Scientist: The target is a carrier domain-containing protein from an unclassified Pseudonocardia, possibly just one domain of it: MATHAFPEAEAAIIALILDNNPELTTVDPGEDLIESRLIDSLQFVEVLAIIEDAIGHEVDVSRLTVNDFRSLDAIARTFFTNDVGASA

The starting binder is a nanobody, numbered sequentially along its chain: QVQLQESGGGLVQAGGSLRLSCAASGSSISDYDIGWYRQAPGKQRELVAHSFGARYALYADSVKGRFTISRDNAKNTVYLQMNSLKPEDTAVYYCNAVPKTRTRYTEPYWGQGTQVTVSS

Backbone model:
Amino acid sequence: MATHAFPEAEAAIIALILDNNPELTTVDPGEDLIESRLIDSLQFVEVLAIIEDAIGHEVDVSRLTVNDFRSLDAIARTFFTNDVGASA
Amino acid sequence: QVQLQESGGGLVQAGGSLRLSCAASGSSISDYDIGWYRQAPGKQRELVAHSFGARYALYADSVKGRFTISRDNAKNTVYLQMNSLKPEDTAVYYCNAVPKTRTRYTEPYWGQGTQVTVSS
């Protein structure tokens, strides 16, 4: 349970995206990160690392679909809904 | 810079299998993230599978567990193994290549497409 809450993980993911896309000032939570190419293969690995650190365990990518990872909203639903919304 | 040519499409009965190939020339596929897309008549093109380099792949909900993307760098070819095919998988299938060294303004390279028709 020594993990980051979603707001901290989200902020880190947004910072990563903005650092690599200097024309942007925000990231729309619903924007398609894959087809818009806001995340390439290096960024995918870095986003995974942020998520794994926040949830405290490794992510098994073979169990994910595109829709599980496609946007900030999707990441929240897939990885953080029980953590963020739960009283634990 | 990379040229892509899909093959392996055709007519198949529901429940059957096909293996699509995306042969690349002009550049190594190891320099690209590779995707498979499909477009049925009157519908928007949809992402079916996306490979982040050689290590990770994500699949659309509708095909996960049935379709597998893979690469053969020695043959400079990407494959889409499609099992347990359904009539709703009927579409033109396209591969695309996005350079791993990114700018979001770099246009993807697209193949010409290969038709897959699944009859019931």

Where do they meet?

Colleague: Binder F52, Y56 and L58 in CDR2 cover a hydrophobic patch that includes target I34, F44, L48, V66 and F69. Nearby, binder Y59, D61 and K64 hydrogen-bond along target S62 to V66. CDR3 lies against a more polar area around target E31, R37 and D40. The structures, and every verdict on whether binding rises, falls or holds, are computed rather than measured.

Scientist: The first candidate is L58→M. Does it confer improved recognition of the target?

Colleague: No, predicted recognition worsens. Leucine rests against target F44, L64, T65, V66 and F69, whereas methionine yields no reliable model of the complex. A branched side chain may suit this patch better than a long, flexible one. The starting design stays.

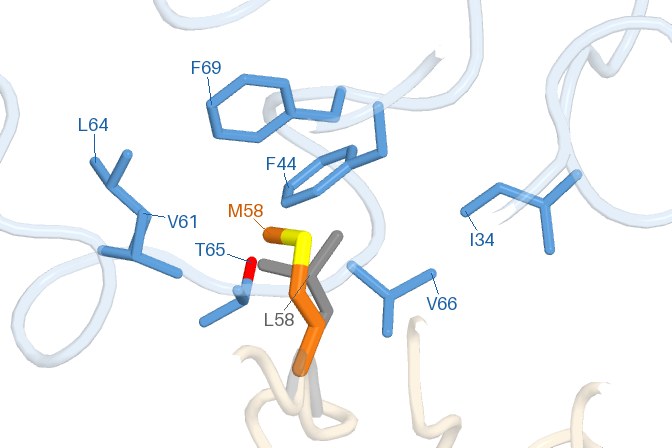
Binder L58→M near target F44, L64, V66 and F69, with the old side chain gray, the new one orange and target residues blue. Dashes in these pictures mark polar contacts in a single prediction; some don't hold up in repeat predictions, and the text doesn't count them.

Scientist: Is binding lost with T101→G/R102→G/Y105→K?

Colleague: No, the prediction is a gain, making this the best design so far. T101 has no stable contact, but G101 forms a backbone hydrogen bond to target D40. Position 102 trades packing against D40 for a backbone bond to target N20, and K105 touches target E23 as tyrosine does. Glycines may let CDR3 settle closer, though no single replacement can take the credit.

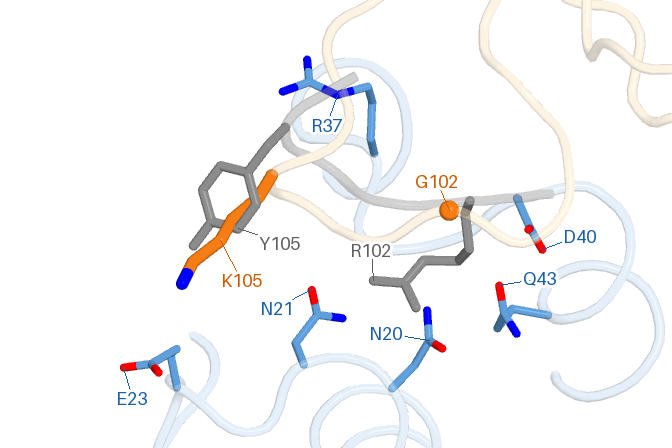
Binder R102→G and Y105→K near target N20, E23 and D40.

Scientist: Explain whether L58→D gains or loses affinity compared with the best design so far.

Colleague: It loses a great deal of predicted affinity and is dropped. No dependable pose emerges, but putting a charge where leucine meets target V66 and F69 is probably costly, since aspartate would shed water with little in return.

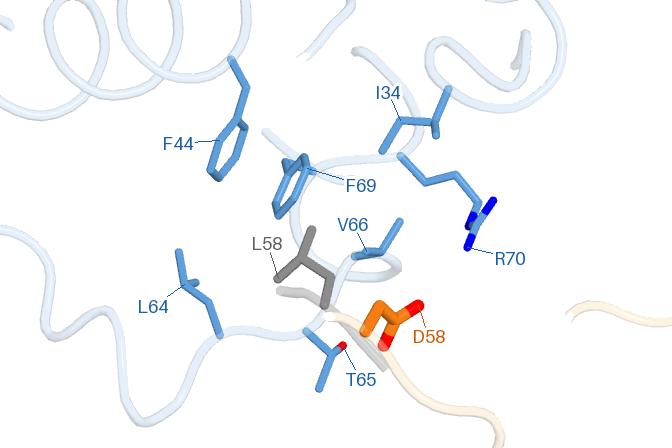
Binder L58→D near target F44, V66, F69 and R70.

Scientist: Does T103→G improve recognition?

Colleague: Yes, in the prediction, and it is carried forward. Both threonine and glycine only graze target N20, N21 and R37. Elsewhere, binder K100 now packs against target L42, while G102 loses its bond to N20. The benefit may lie in the loop shapes glycine permits.

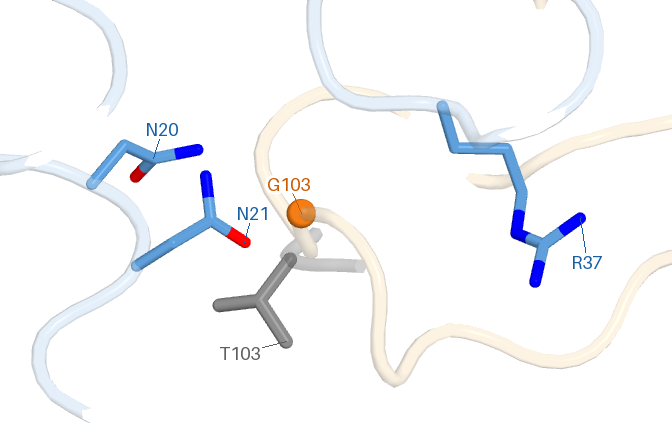
Binder T103→G near target N20, N21 and R37.

Scientist: Is binding lost with V98→L/G102→V/G103→E?

Colleague: Yes, predicted binding declines sharply, so these are discarded. L98 still lies against target R37, but V102 and E103 lack even the glycines' light contacts. Binder K100 shifts from target L42 to D40 and S41, and binder R104 trades its hold on target N21 and L24 for a bond to N20. The loop seems to rearrange, with no one replacement clearly responsible.

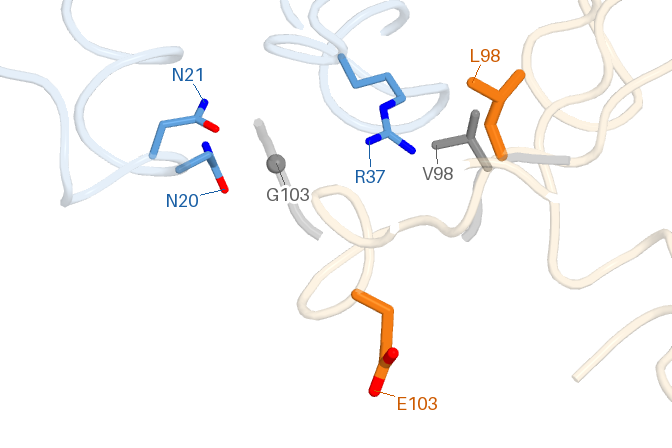
Binder V98→L and G103→E near target N20, N21 and R37.

Scientist: Does V98→N gain or lose affinity?

Colleague: It gains predicted affinity and becomes the best design so far. Asparagine packs against target R37 just as valine does, so the contacts don't explain the gain. A small polar group may simply be more comfortable beside arginine.

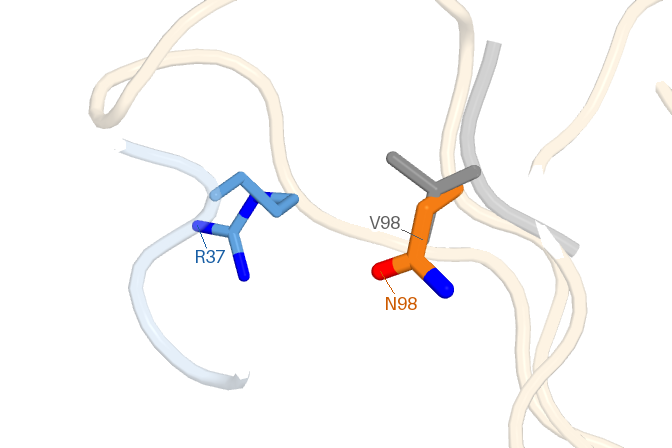
Binder V98→N beside target R37.

Scientist: Does R55→K/Y59→V/G101→A confer better recognition?

Colleague: No, modelled recognition is far worse, and none is kept. Position 55 has no lasting contact either way, and V59 retains the backbone bond to target V66. However, A101 loses the bond to target D40, and binder K64 loses contacts along target S62 to L64. Either loss could matter.

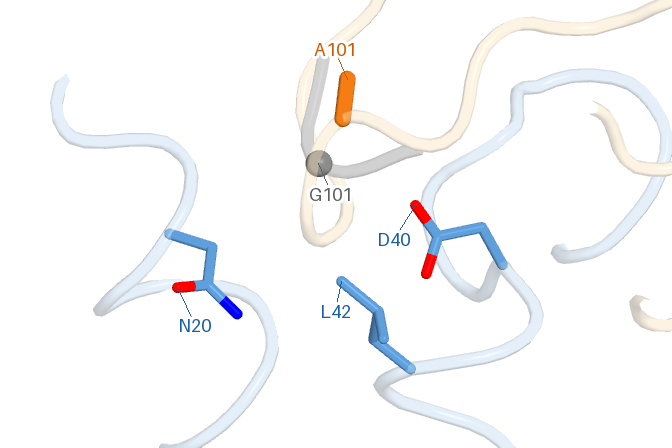
Binder G101→A near target N20, D40 and L42.

Scientist: Is binding lost with G103→E alone?

Colleague: Yes, it is predicted to decline, so glycine stays. Glycine brushes the target, while glutamate finds no steady partner. Binder K105 gains a salt bridge to target E23, but K100 leaves target L42, and binder R104 loses its bond to target N21 and its salt bridge to E31. A side chain here apparently disturbs its neighbours.

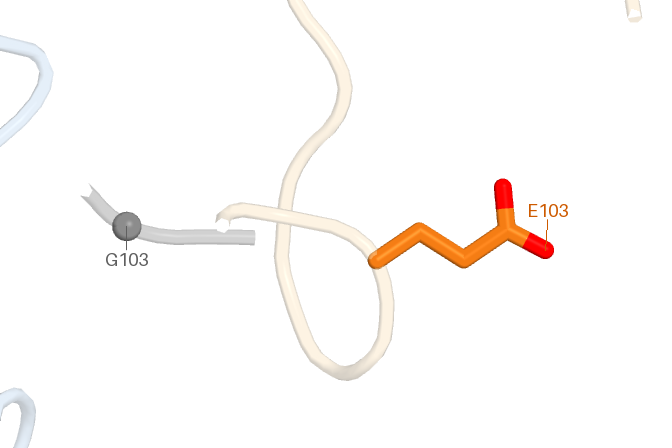
Binder G103→E, with the old binder laid onto the new pose and no target residue close enough to draw.

Scientist: Explain how F52→I affects affinity.

Colleague: Predicted affinity falls steeply, and phenylalanine is retained. Its ring spans target I34, I39, D40, S41 and F44, whereas isoleucine reaches only S41 and F44. Binder H50 also loses target I34. Being hydrophobic is apparently not enough without the ring's breadth.

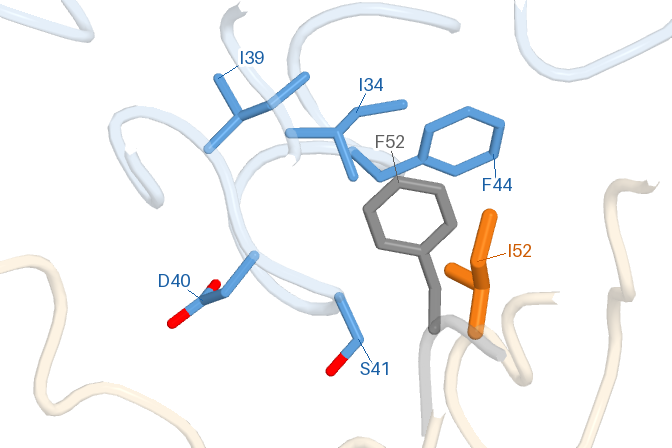
Binder F52→I near target I34, I39, D40, S41 and F44.

Scientist: Does L58→Y improve recognition?

Colleague: No, it is computed to be much poorer, so leucine stays. Tyrosine reaches target F44 and V61 but gives up T65, and binder K64 loses target R63. The bulkier ring may displace its surroundings, so touching more of the target need not mean fitting better.

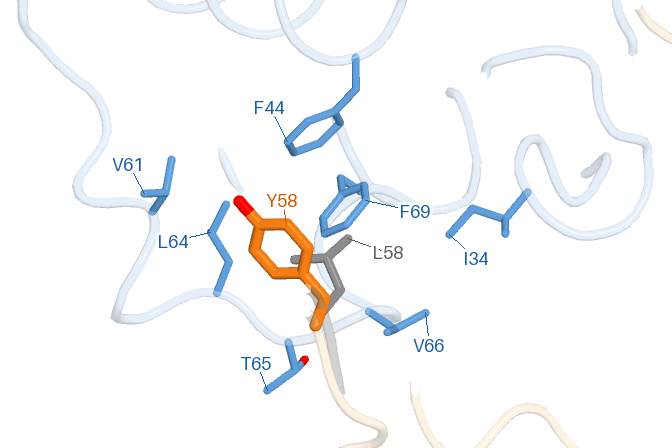
Binder L58→Y near target F44, V61, T65, V66 and F69.

Scientist: Is binding lost with G101→L?

Colleague: Yes, modelled binding declines, and it is set aside. Glycine's backbone bond to target D40 gives way to a glancing contact, and binder K100 loses target L42. A side chain probably hinders the backbone's close approach.

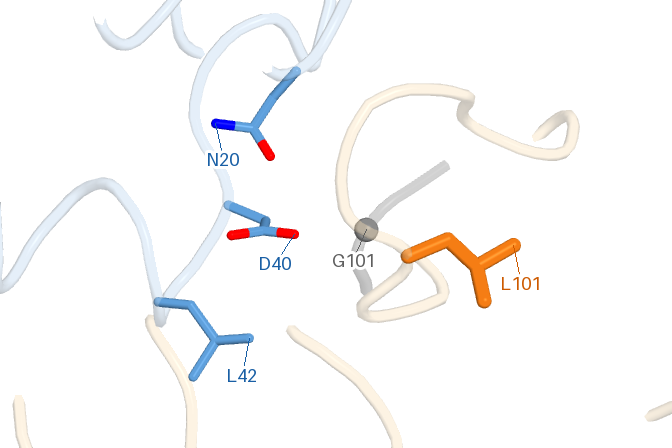
Binder G101→L near target N20, D40 and L42.

Scientist: Does Y56→V/N98→S/G103→Q gain or lose affinity?

Colleague: It loses heavily in the prediction and is dropped. Y56 covers target F44, L48 and V61, but valine reaches only F44. S98 scarcely meets target R37, Q103 has no stable contact, and binder K100 again leaves target L42. Reduced hydrophobic cover is a plausible cause, though these effects can't be separated.

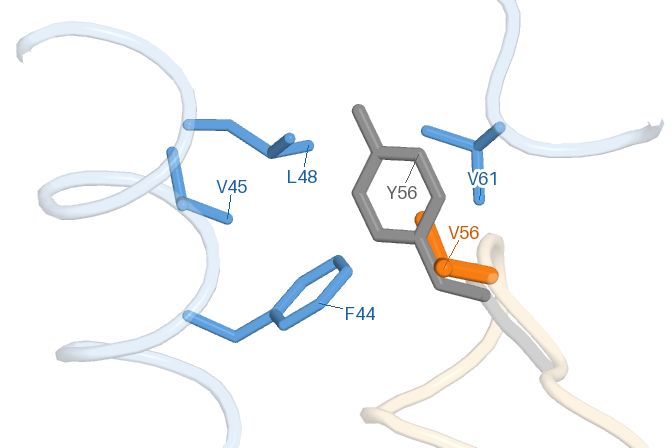
Binder Y56→V near target F44, V45, L48 and V61.

Scientist: Does P108→D confer improved recognition?

Colleague: No, predicted recognition worsens, so proline remains. Both residues pack against target R37, and aspartate even adds a salt bridge, so the contacts don't account for the decline. Proline's rigidity may be worth more than that charge pair.

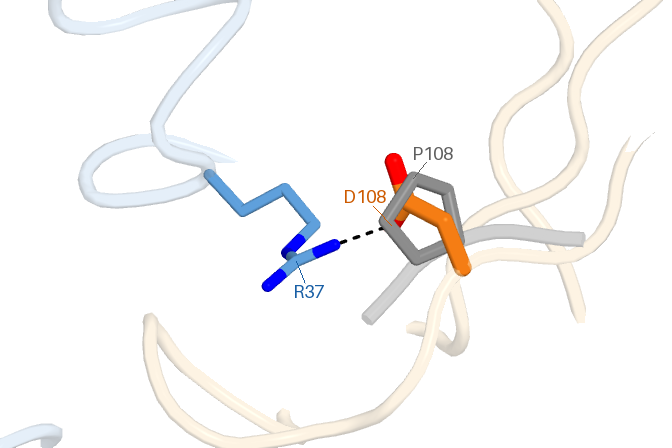
Binder P108→D beside target R37.

Scientist: Is binding lost with F52→Q?

Colleague: Yes, the predicted loss is large, and it isn't kept. Glutamine bonds to the backbone of target S41 and still touches F44, but abandons I34, I39 and D40. Binder L58 also shifts from target L64 and T65 toward F44. As with isoleucine, the ring's coverage seems to be missed.

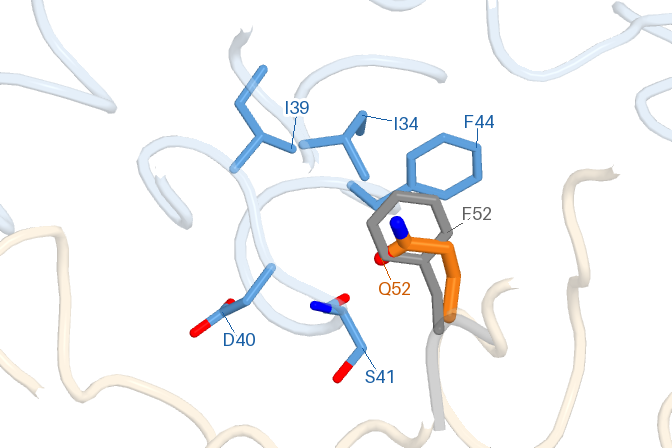
Binder F52→Q near target I34, I39, D40, S41 and F44.

Scientist: Explain whether D31→S/N98→D/K100→I gains or loses affinity.

Colleague: It loses predicted affinity and is discarded. Binder position 31 has no steady contact either way, I100 keeps target L42, and D98 adds a salt bridge to target R37. But binder R104 rearranges, losing its salt bridge to target E31 and its backbone bonds to N21 and R37. Its new contacts with target S36 and R37 apparently don't compensate.

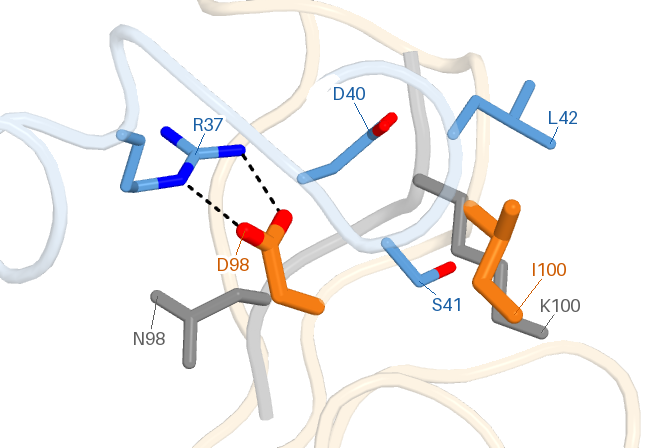
Binder K100→I and N98→D near target R37, D40, S41 and L42.

Scientist: Does Y59→L/N98→L/G102→P improve recognition?

Colleague: No, the prediction is far worse, and none is carried forward. In the best design so far, Y59 bonds to target V66, N98 rests on target R37, and G102 skims target N20 and D40. The candidate has no trustworthy pose to compare. Proline might restrict the loop, but that is conjecture.

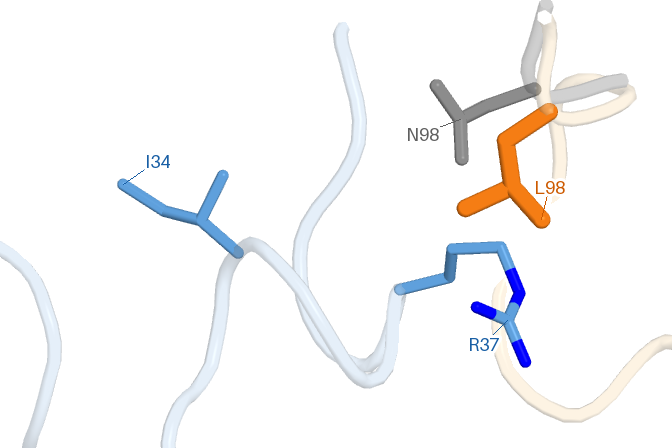
Binder N98→L near target I34 and R37, with the variant laid onto the earlier design's pose.

Scientist: Is binding lost with G101→A alone?

Colleague: Yes, predicted binding drops sharply, so glycine stays. The backbone bond to target D40 goes, as do binder K100's contact with target L42 and binder R104's salt bridge to target E31. Even a methyl group does this, suggesting that the loop needs glycine itself rather than merely something small.

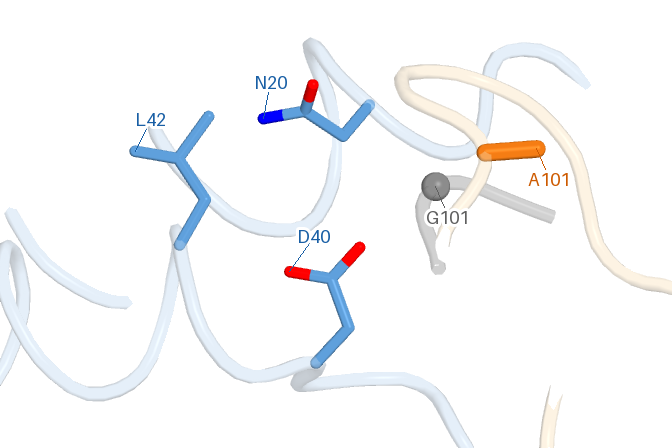
Binder G101→A near target N20, D40 and L42.

Scientist: Does K100→E/G101→M/G102→Q gain or lose affinity?

Colleague: It is expected to lose affinity and is set aside. Position 100 swaps packing on target L42 for a hydrogen bond to S41, while binder D33 loses contacts with that serine. M101 lacks the bond to target D40, and Q102 touches the target only lightly. This fits the other replacements at 101, without isolating that position.

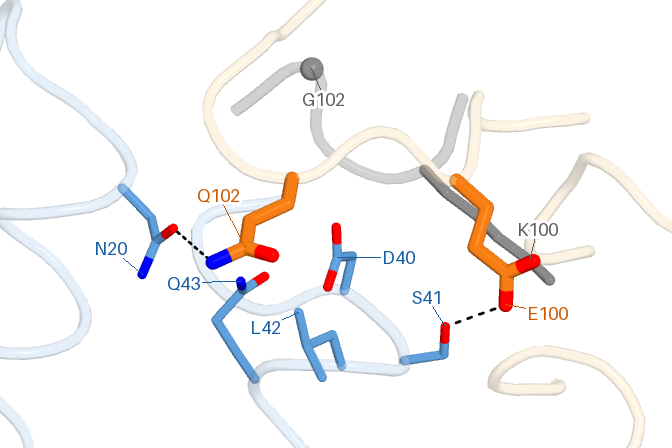
Binder K100→E and G102→Q near target N20, D40, S41, L42 and Q43.

Scientist: Does L58→D improve recognition in the present design?

Colleague: No, predicted recognition is again far worse, and leucine stays. Aspartate forms a salt bridge to target R70 and still touches V66, but gives up L64, T65 and F69. Binder Y37 loses target E35, and binder L47 and Y59 lose target V66. The charge pair seems a poor trade for hydrophobic packing.

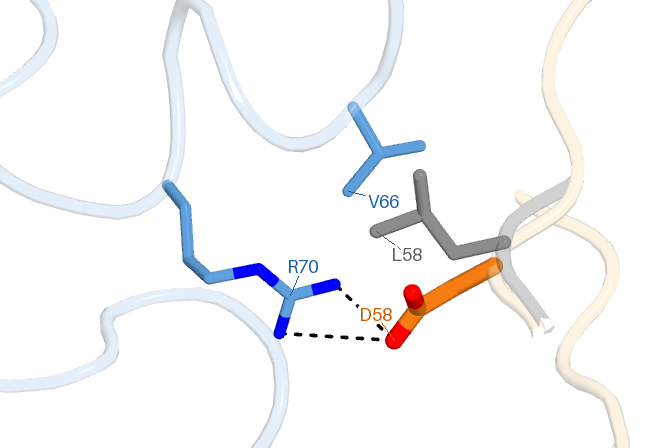
Binder L58→D near target V66 and R70, with the old binder laid onto the new pose.

Scientist: Which design is best overall?

Colleague: The one with V98→N/T101→G/R102→G/T103→G/Y105→K, predicted to bind far better than the start, with a confidently modelled interface: QVQLQESGGGLVQAGGSLRLSCAASGSSISDYDIGWYRQAPGKQRELVAHSFGARYALYADSVKGRFTISRDNAKNTVYLQMNSLKPEDTAVYYCNANPKGGGRKTEPYWGQGTQVTVSS

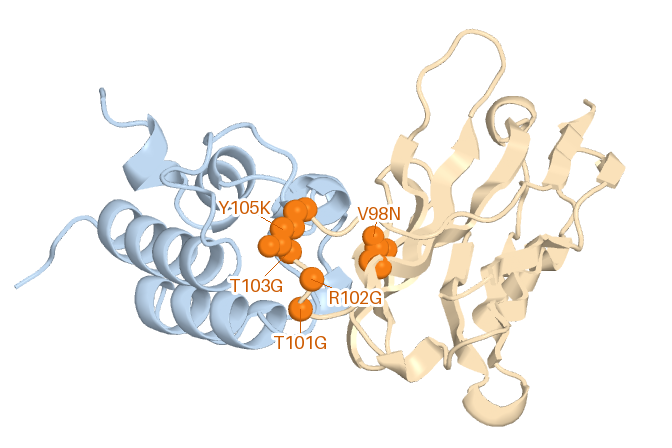
The whole final complex, with the target pale blue, the binder pale orange and side chains that differ from the start as orange spheres.

Scientist: So what does this target want from a binder?

Colleague: On its hydrophobic patch, the predictions favor a broad ring at binder 52, leucine at 58 and probably tyrosine at 56, which was replaced only in combination. Alongside, binder Y59, D61 and K64 hold the target's S62 to V66 stretch.

On the polar side, they favor glycine at binder 101 for the backbone bond to target D40, and glycine at 103, apparently to let K100 reach target L42 and R104 reach target N21 and E31. Beside target R37, they prefer asparagine to valine at binder 98, and proline to aspartate at 108.

They argue against adding side chains at 101 or 103, removing the ring at 52, or making 58 bulkier, more flexible or charged. A new salt bridge is no guarantee of better predicted binding, especially when it costs packing or loop shape.